# A nanobody against an LprI family lysozyme inhibitor

The surface this nanobody covers is mostly helical, with a short stretch of loop at the end of the chain. It belongs to a lysozyme inhibitor LprI family protein from Priestia megaterium.

Target sequence: MDTQTKASEVQPVNDQIDGDRRQASGANYQMWDKVLNDIYGELKNQLPASEMNDLKIKQRQWIKDRDAASQKELKEAGGGTLAYAEEARILHEMTRERCYELVTYYMK

Starting nanobody: DVQLQESGGGLVQAGGSLRLSCAASGSDISNVVAGWWRQAPGKEREFVARIFNGDDIALADSVKGRFTISIDSAENTLALQMNRLKPEDTAVYYCFALVDGLYWGQGTQVTVSS

Predicted structure:
């Protein structure tokens, strides 16, 4: 049975950070994840190599922290409809906040 | 839909001044990250200035002391006051805003003659 979907889910930021893949949920989260990809790509073109290597490490950790925070919210709310809405909210809000952090910290 | 429209570019002699404006429509930009990048022909795009929440300002080292960035909340416009212009300031200047996405203006040409 061909149940694989691996060819279509990769996000550009996750590809640029060595393929740490996360399937986006919620339209607001997906939009901000695209914005994050655009910002990260711009910084990759602009930053010195050593600063960019540091950012890459921090971005990998940030993705893990975001996913952990959203999963923690899902577990604490018990997995119902409200829990999935809160998961989507966390993903959206953290990703938007990260976009602002990257621009304010690295576009100096 | 957010749209950004730049104006105020032109030809100016070295030592002169220009004020660039970026009119925003479709969203209030006074509490978001907004700013300016520039690109000279054949060169990499370069950060110029950004402002966040009306008072968190960063300027590129090459323009500190000469350029000022501000937002006019009543007109929903971003401004870049450029003083003591130098030939190396010659570039297309693009405004940007991070609202519900990353938006760019079309660019306005600044040419500084010696």

All structures are computed rather than measured, and so are the effects, which come from comparing modelled interfaces. Numbering runs sequentially along each chain and follows no antibody scheme. Each variant is made from, and compared with, the best design so far, called the template. Mutations are always in the binder.

## The CDR loops

What does Phe52Leu + Leu102Val, in CDR2 and CDR3, do? Predicted affinity falls, and the starting design remains the template. Neither has a reliable pose on the target, so no contact explains the loss.

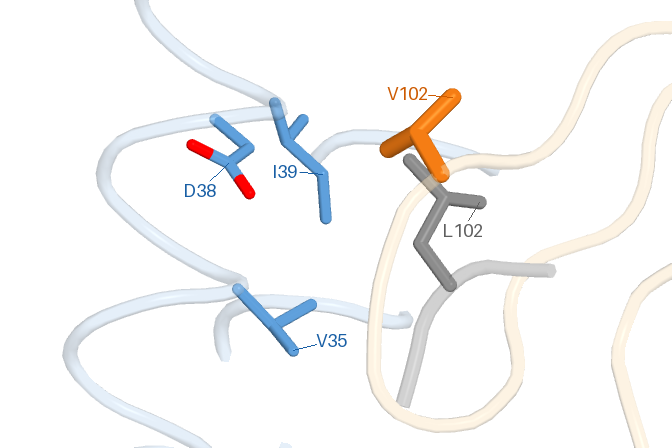
Leu102Val near target Val35, Asp38 and Ile39, with the old side chain gray, the new one orange and target residues blue. Dashes in these pictures mark polar contacts in a single prediction; the description keeps to bonds found in a majority of the models.

What about Leu98Met alone, in CDR3? Predicted binding is weaker. Methionine is more flexible than leucine, but the binder's placement is too uncertain to suggest a cause.

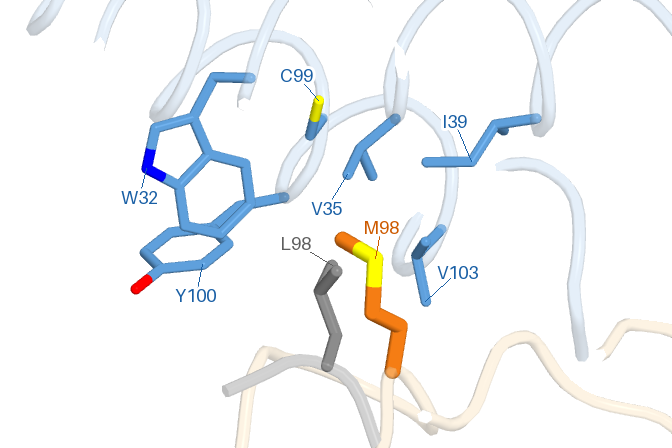
Leu98Met among target residues including Trp32, Tyr100 and Val103.

How does Val33Met + Leu98Phe + Asp100Trp fare? It is a poorer predicted binder. Larger hydrophobic side chains in CDR1 and CDR3 still give no settled pose.

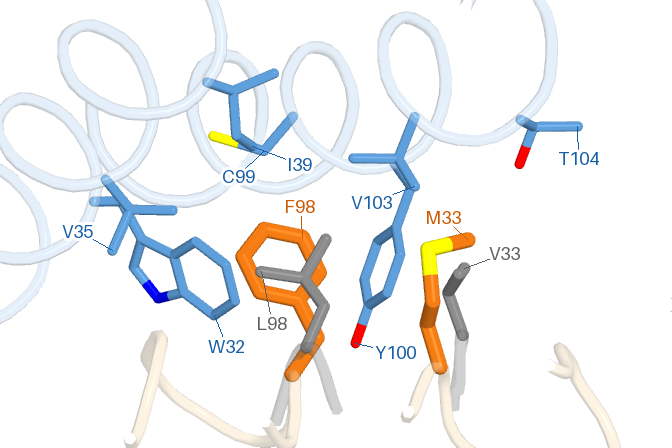
Leu98Phe and Val33Met near target Trp32, Tyr100 and Val103.

What follows from Ala58Gln + Val99Asp + Gly101Tyr, in CDR2 and CDR3? Computed binding goes down, again without trustworthy contacts to interpret. The template is unchanged.

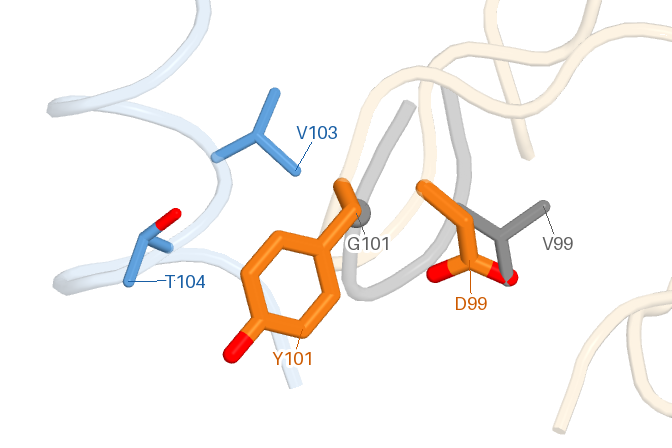
Gly101Tyr and Val99Asp by target Val103 and Thr104, with the old binder laid onto the new pose.

And Val32Phe, in CDR1? Predicted affinity rises, and this variant becomes the template. The binder now has a defined pose, yet the new ring only grazes target Tyr100, so direct contact hardly accounts for the gain.

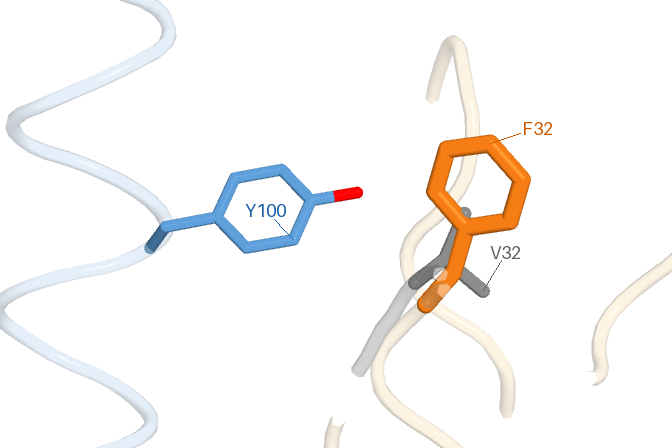
Val32Phe beside target Tyr100.

What happens with Phe96Leu + Gly101Asn, in CDR3? Predicted binding weakens, and neither mutation is kept. In the template, binder Phe96 brushes target Met107, while binder Gly101 lies lightly against target Met31, Trp32 and Val35. The variant loses the defined pose, and either mutation could be responsible.

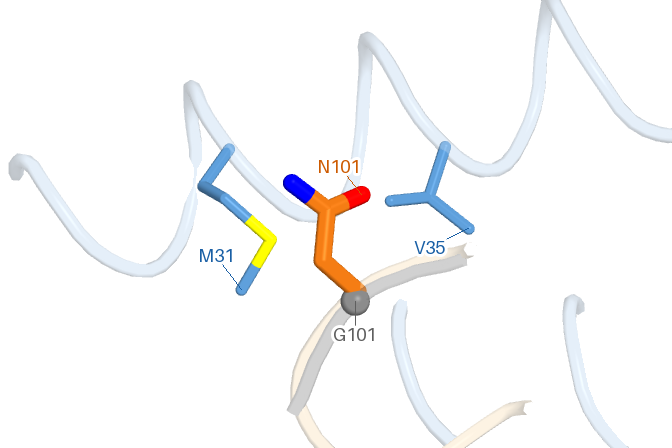
Gly101Asn near target Met31 and Val35, with the variant laid onto the template's pose.

## The hydrophobic face of the helices

What comes of Val33Ile + Leu102Trp? Computed binding goes up, and both mutations carry forward. Binder Ile33 keeps valine's contacts with target Tyr100 and Val103 and adds Thr104. Where binder Leu102 rests only on target Val35, tryptophan also reaches Ile39, Val103 and Met107. Covering more nonpolar surface probably helps, though this variant cannot divide the credit.

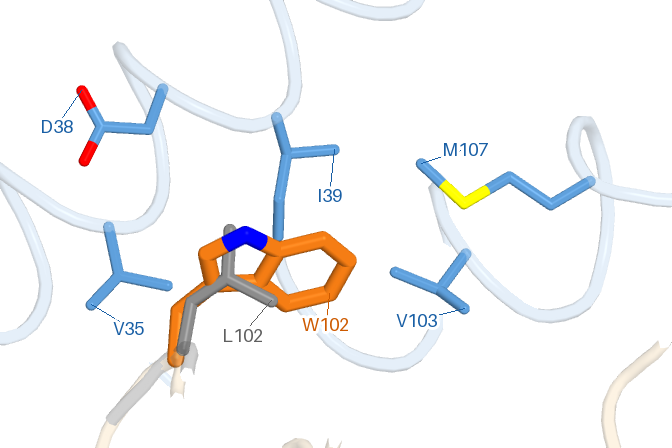
Leu102Trp among target Val35, Asp38, Ile39, Val103 and Met107.

How does Phe52Ile + Leu98Ile + Val99Asp + Asp100Leu compare? It is a better predicted binder and the new template. Binder Ile52 adds target Val103 to phenylalanine's contacts with Tyr100 and Thr104. Binder Leu100 nestles against target Asn28, Met31 and Trp32, where aspartate only skims the last two. Binder Trp102 gains target Asp38 and Glu42 but leaves Val35.

There are other trades. Binder Ile98 keeps target Trp32 and gains Ile39, but gives up Cys99, Tyr100 and Val103. Binder positions 98 and 99 both lose backbone hydrogen bonds to target Tyr100, and the new Asp99 just brushes target Trp32. Binder Ile33 and Arg50 stop packing against target Thr104. Putting leucine in place of a charge beside methionine and tryptophan may help offset these losses, but no mutation is isolated.

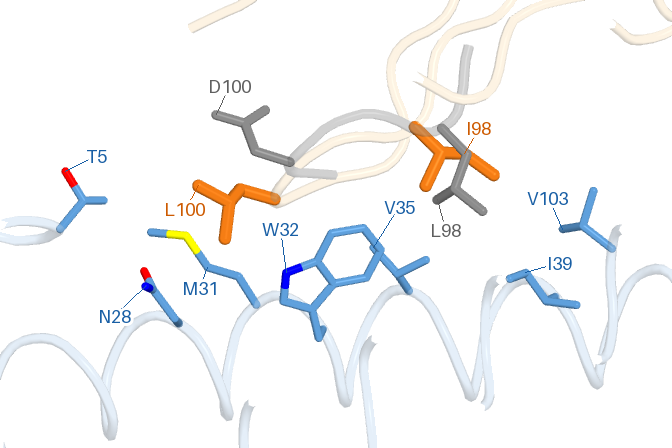
Leu98Ile and Asp100Leu near target Asn28, Met31, Trp32 and Ile39.

## Around target Tyr100

What is the effect of Asn31Gly + Phe32Ala + Asp55Val? Predicted binding is stronger, and all three join the template. Binder positions 31 and 32, in CDR1, scarcely meet target Tyr100 before or after, and position 55, in CDR2, has no consistent contact in either form. The contacts leave the gain unexplained.

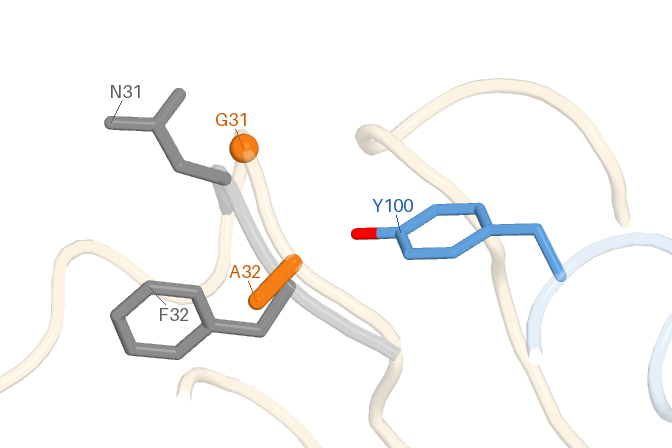
Asn31Gly and Phe32Ala beside target Tyr100.

Where does Ile33Thr + Ile52Leu + Gly101Asp lead? Predicted affinity falls sharply, so the template stays. Its Ile33 and Ile52 both press on target Tyr100 and Val103, and its Gly101 grazes target Val35, whereas the variant cannot be placed reliably. A hydroxyl and a charge may suit these nonpolar surroundings badly, and leucine's different branching could also contribute.

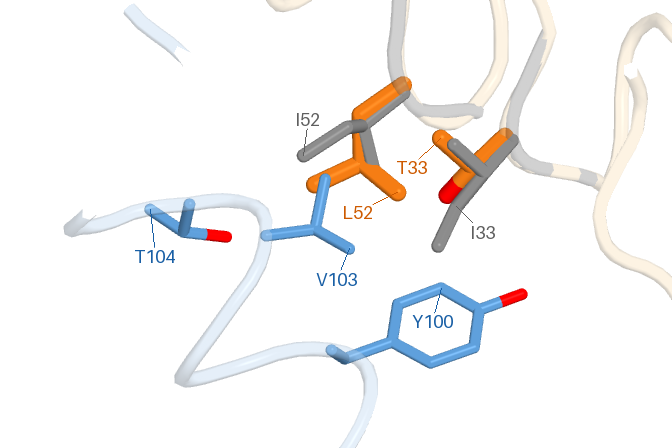
Ile52Leu and Ile33Thr by target Tyr100, Val103 and Thr104, with the variant overlaid on the template's pose.

## Across the helical surface

What does Ile33Leu + Asp56Ser + Leu100Ile + Trp102Gly produce? It gives a far poorer predicted binder, with no dependable pose. Glycine removes the ring that lies against target Asp38, Ile39, Glu42 and Met107, a plausible cost. However, binder positions 33 and 100 also change shape at packing sites, and binder Asp56 has a light contact with target Thr104, so the cause may be shared.

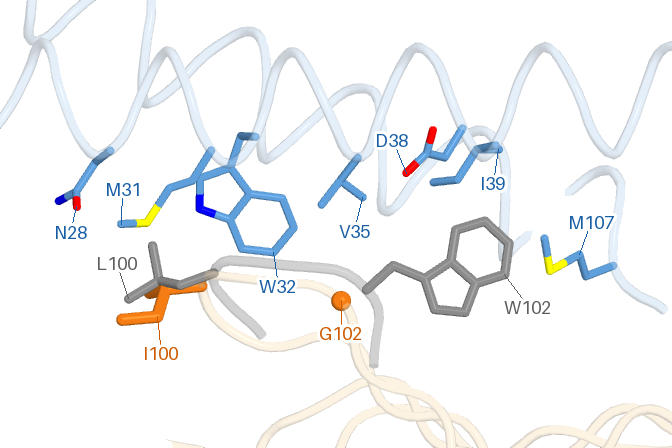
Trp102Gly and Leu100Ile near target Met31, Trp32, Ile39 and Met107, with the variant overlaid on the template's pose.

How about Ile52Ser + Gly101Ser + Trp102Thr? Computed binding goes down steeply, and the binder shifts to a different pose. Its Ser52 hydrogen-bonds to target Asp67 and Gln71, its Thr102 bonds to target Asp33 and Asn37, and its Ser101 skims target Asn37 and Tyr40. These polar contacts apparently cannot replace the packing of binder Ile52 and Trp102.

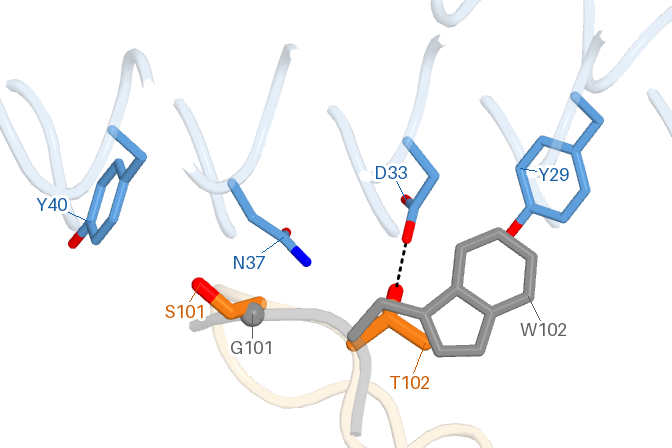
Trp102Thr and Gly101Ser near target Tyr29, Asp33, Asn37 and Tyr40, with the old binder laid onto the new pose.

What changes with Ala32Val + Ile33Leu + Arg50Tyr + Ala58Asn? Predicted binding is much weaker. In CDR2, binder Arg50 hydrogen-bonds to the backbone of target Thr104 and Met107; tyrosine packs there without those bonds. Binder Ala58 rests on target Lys108, whereas asparagine only brushes Met107. Binder Ile52 also loses target Val103 and Thr104, and framework Trp37 loses target Gln46.

Meanwhile, binder Val32 grazes target Arg96 and Tyr100, and binder Leu33 retains the packing of isoleucine. New backbone hydrogen bonds link binder Gly31 to target Arg96, and binder Leu33 and Ile98 to target Tyr100. The losses around CDR2 seem to outweigh these gains, and the template stands.

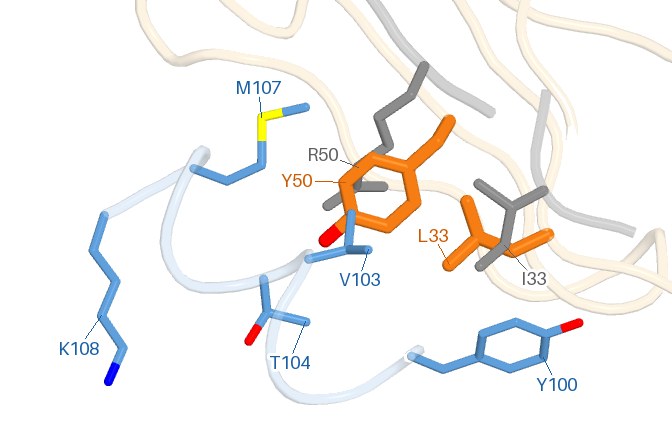
Arg50Tyr and Ile33Leu by target Tyr100, Val103, Thr104, Met107 and Lys108.

What results from Ala32Tyr + Ile98Gly? There is a large fall in predicted affinity, and the pose becomes uncertain. Binder Ala32 has only a glancing contact with target Tyr100, while binder Ile98 leans on target Trp32. Glycine removes that side chain and may loosen CDR3, although the tyrosine could share the blame.

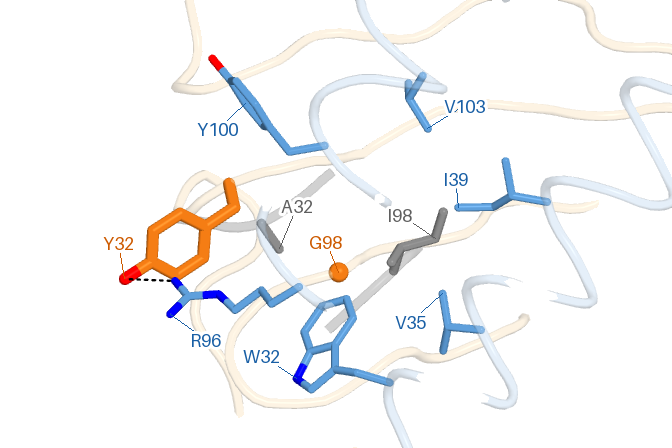
Ile98Gly and Ala32Tyr near target Trp32, Ile39, Arg96 and Tyr100.

## CDR3 and the helix beneath it

How does the interface respond to Ile98Thr + Asp99Glu + Leu100Ile + Trp102Glu? Computed binding goes far down, with no reliable placement. In the template, these positions cover the target from Asn28 to Glu42, with binder Asp99 making only slight contact. Trading two hydrophobic side chains for polar ones probably undermines that packing.

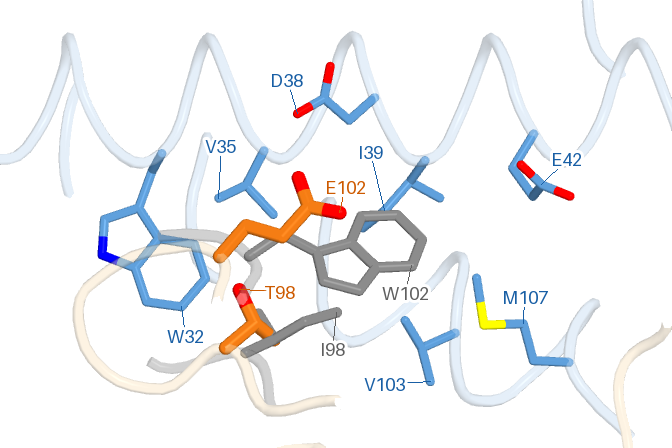
Trp102Glu and Ile98Thr near target Trp32, Asp38, Ile39 and Glu42, with the variant set onto the template's pose.

And Ala58Pro + Trp102Glu? This is a much poorer predicted binder, also lacking a settled pose. Glutamate would bring a negative charge to where tryptophan meets target Asp38 and Glu42, so repulsion is plausible. Proline may separately disturb the binder backbone beside target Lys108.

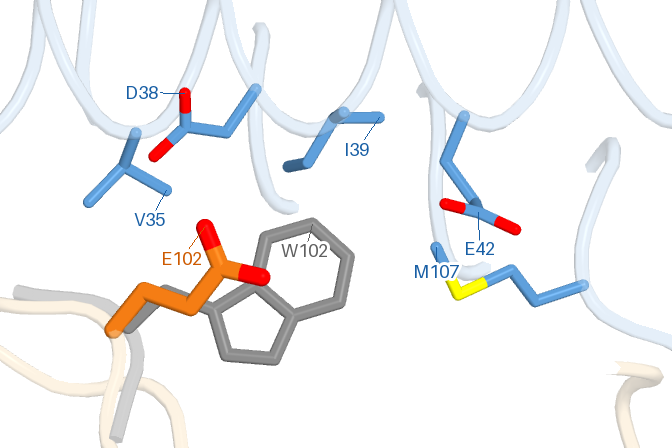
Trp102Glu by target Asp38, Ile39, Glu42 and Met107, with the variant set onto the template's pose.

What does Trp102Leu do by itself? Predicted affinity falls, so tryptophan stays. Leucine sits on target Val35 and Asp38 but misses Ile39, Glu42 and Met107. Binder Ile98 picks up target Ile39, while binder Leu100 loses target Asn28. This single mutation isolates a preference for tryptophan, probably because its broad ring spans more of the surface.

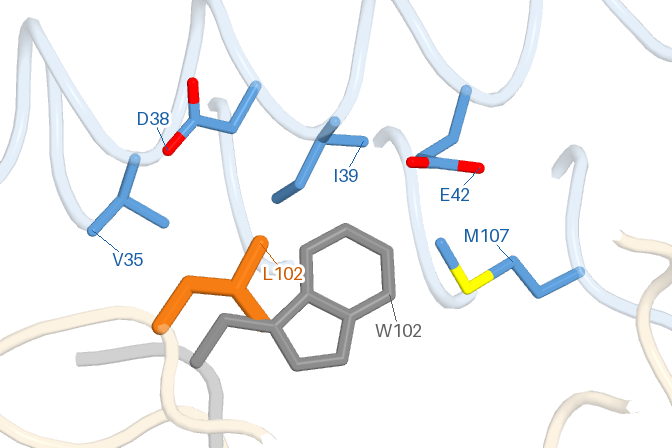
Trp102Leu among target Val35, Asp38, Ile39, Glu42 and Met107.

## The whole interface

The best design overall is the starting nanobody with Asn31Gly + Val32Ala + Val33Ile + Phe52Ile + Asp55Val + Leu98Ile + Val99Asp + Asp100Leu + Leu102Trp. Its predicted binding is far stronger than at the start, and its interface is modelled with moderate confidence.

Its sequence: DVQLQESGGGLVQAGGSLRLSCAASGSDISGAIAGWWRQAPGKEREFVARIINGVDIALADSVKGRFTISIDSAENTLALQMNRLKPEDTAVYYCFAIDLGWYWGQGTQVTVSS

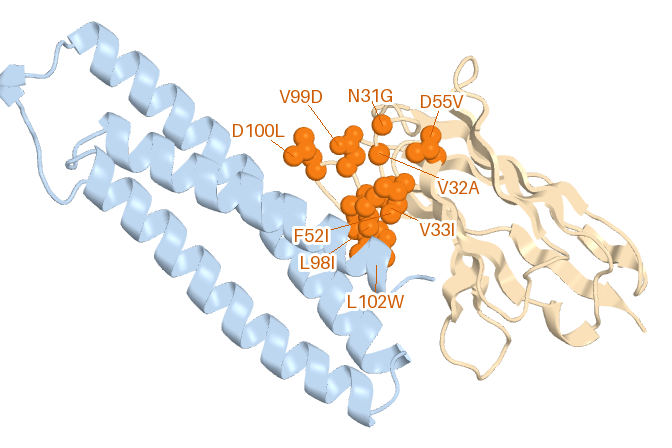
The final complex, with the target pale blue, the binder pale orange and side chains that differ from the start as orange spheres.

What does this target want from a binder? The predictions favor hydrophobic cover over its helices. The clearest case is tryptophan at binder position 102, spanning target Asp38, Ile39, Glu42 and Met107. With support only from combined mutations, they also favor binder Ile98 and Leu100 around target Trp32, and binder Ile33 and Ile52 against target Tyr100 and Val103.

The favored design keeps binder Arg50 bonded to the target backbone and a small Ala58 against target Lys108. Its framework contributes too, though no variant tests it: binder Trp37 packs against target Glu42, Gln46 and Met107, binder Phe47 covers target Met107 and Lys108, and binder Arg45 forms a salt bridge with target Glu42.

The predictions disfavor combinations that put small or polar side chains at binder positions 33, 52, 98 or 102, replace Arg50 or Gly101, or bring an acid up to target Asp38 and Glu42.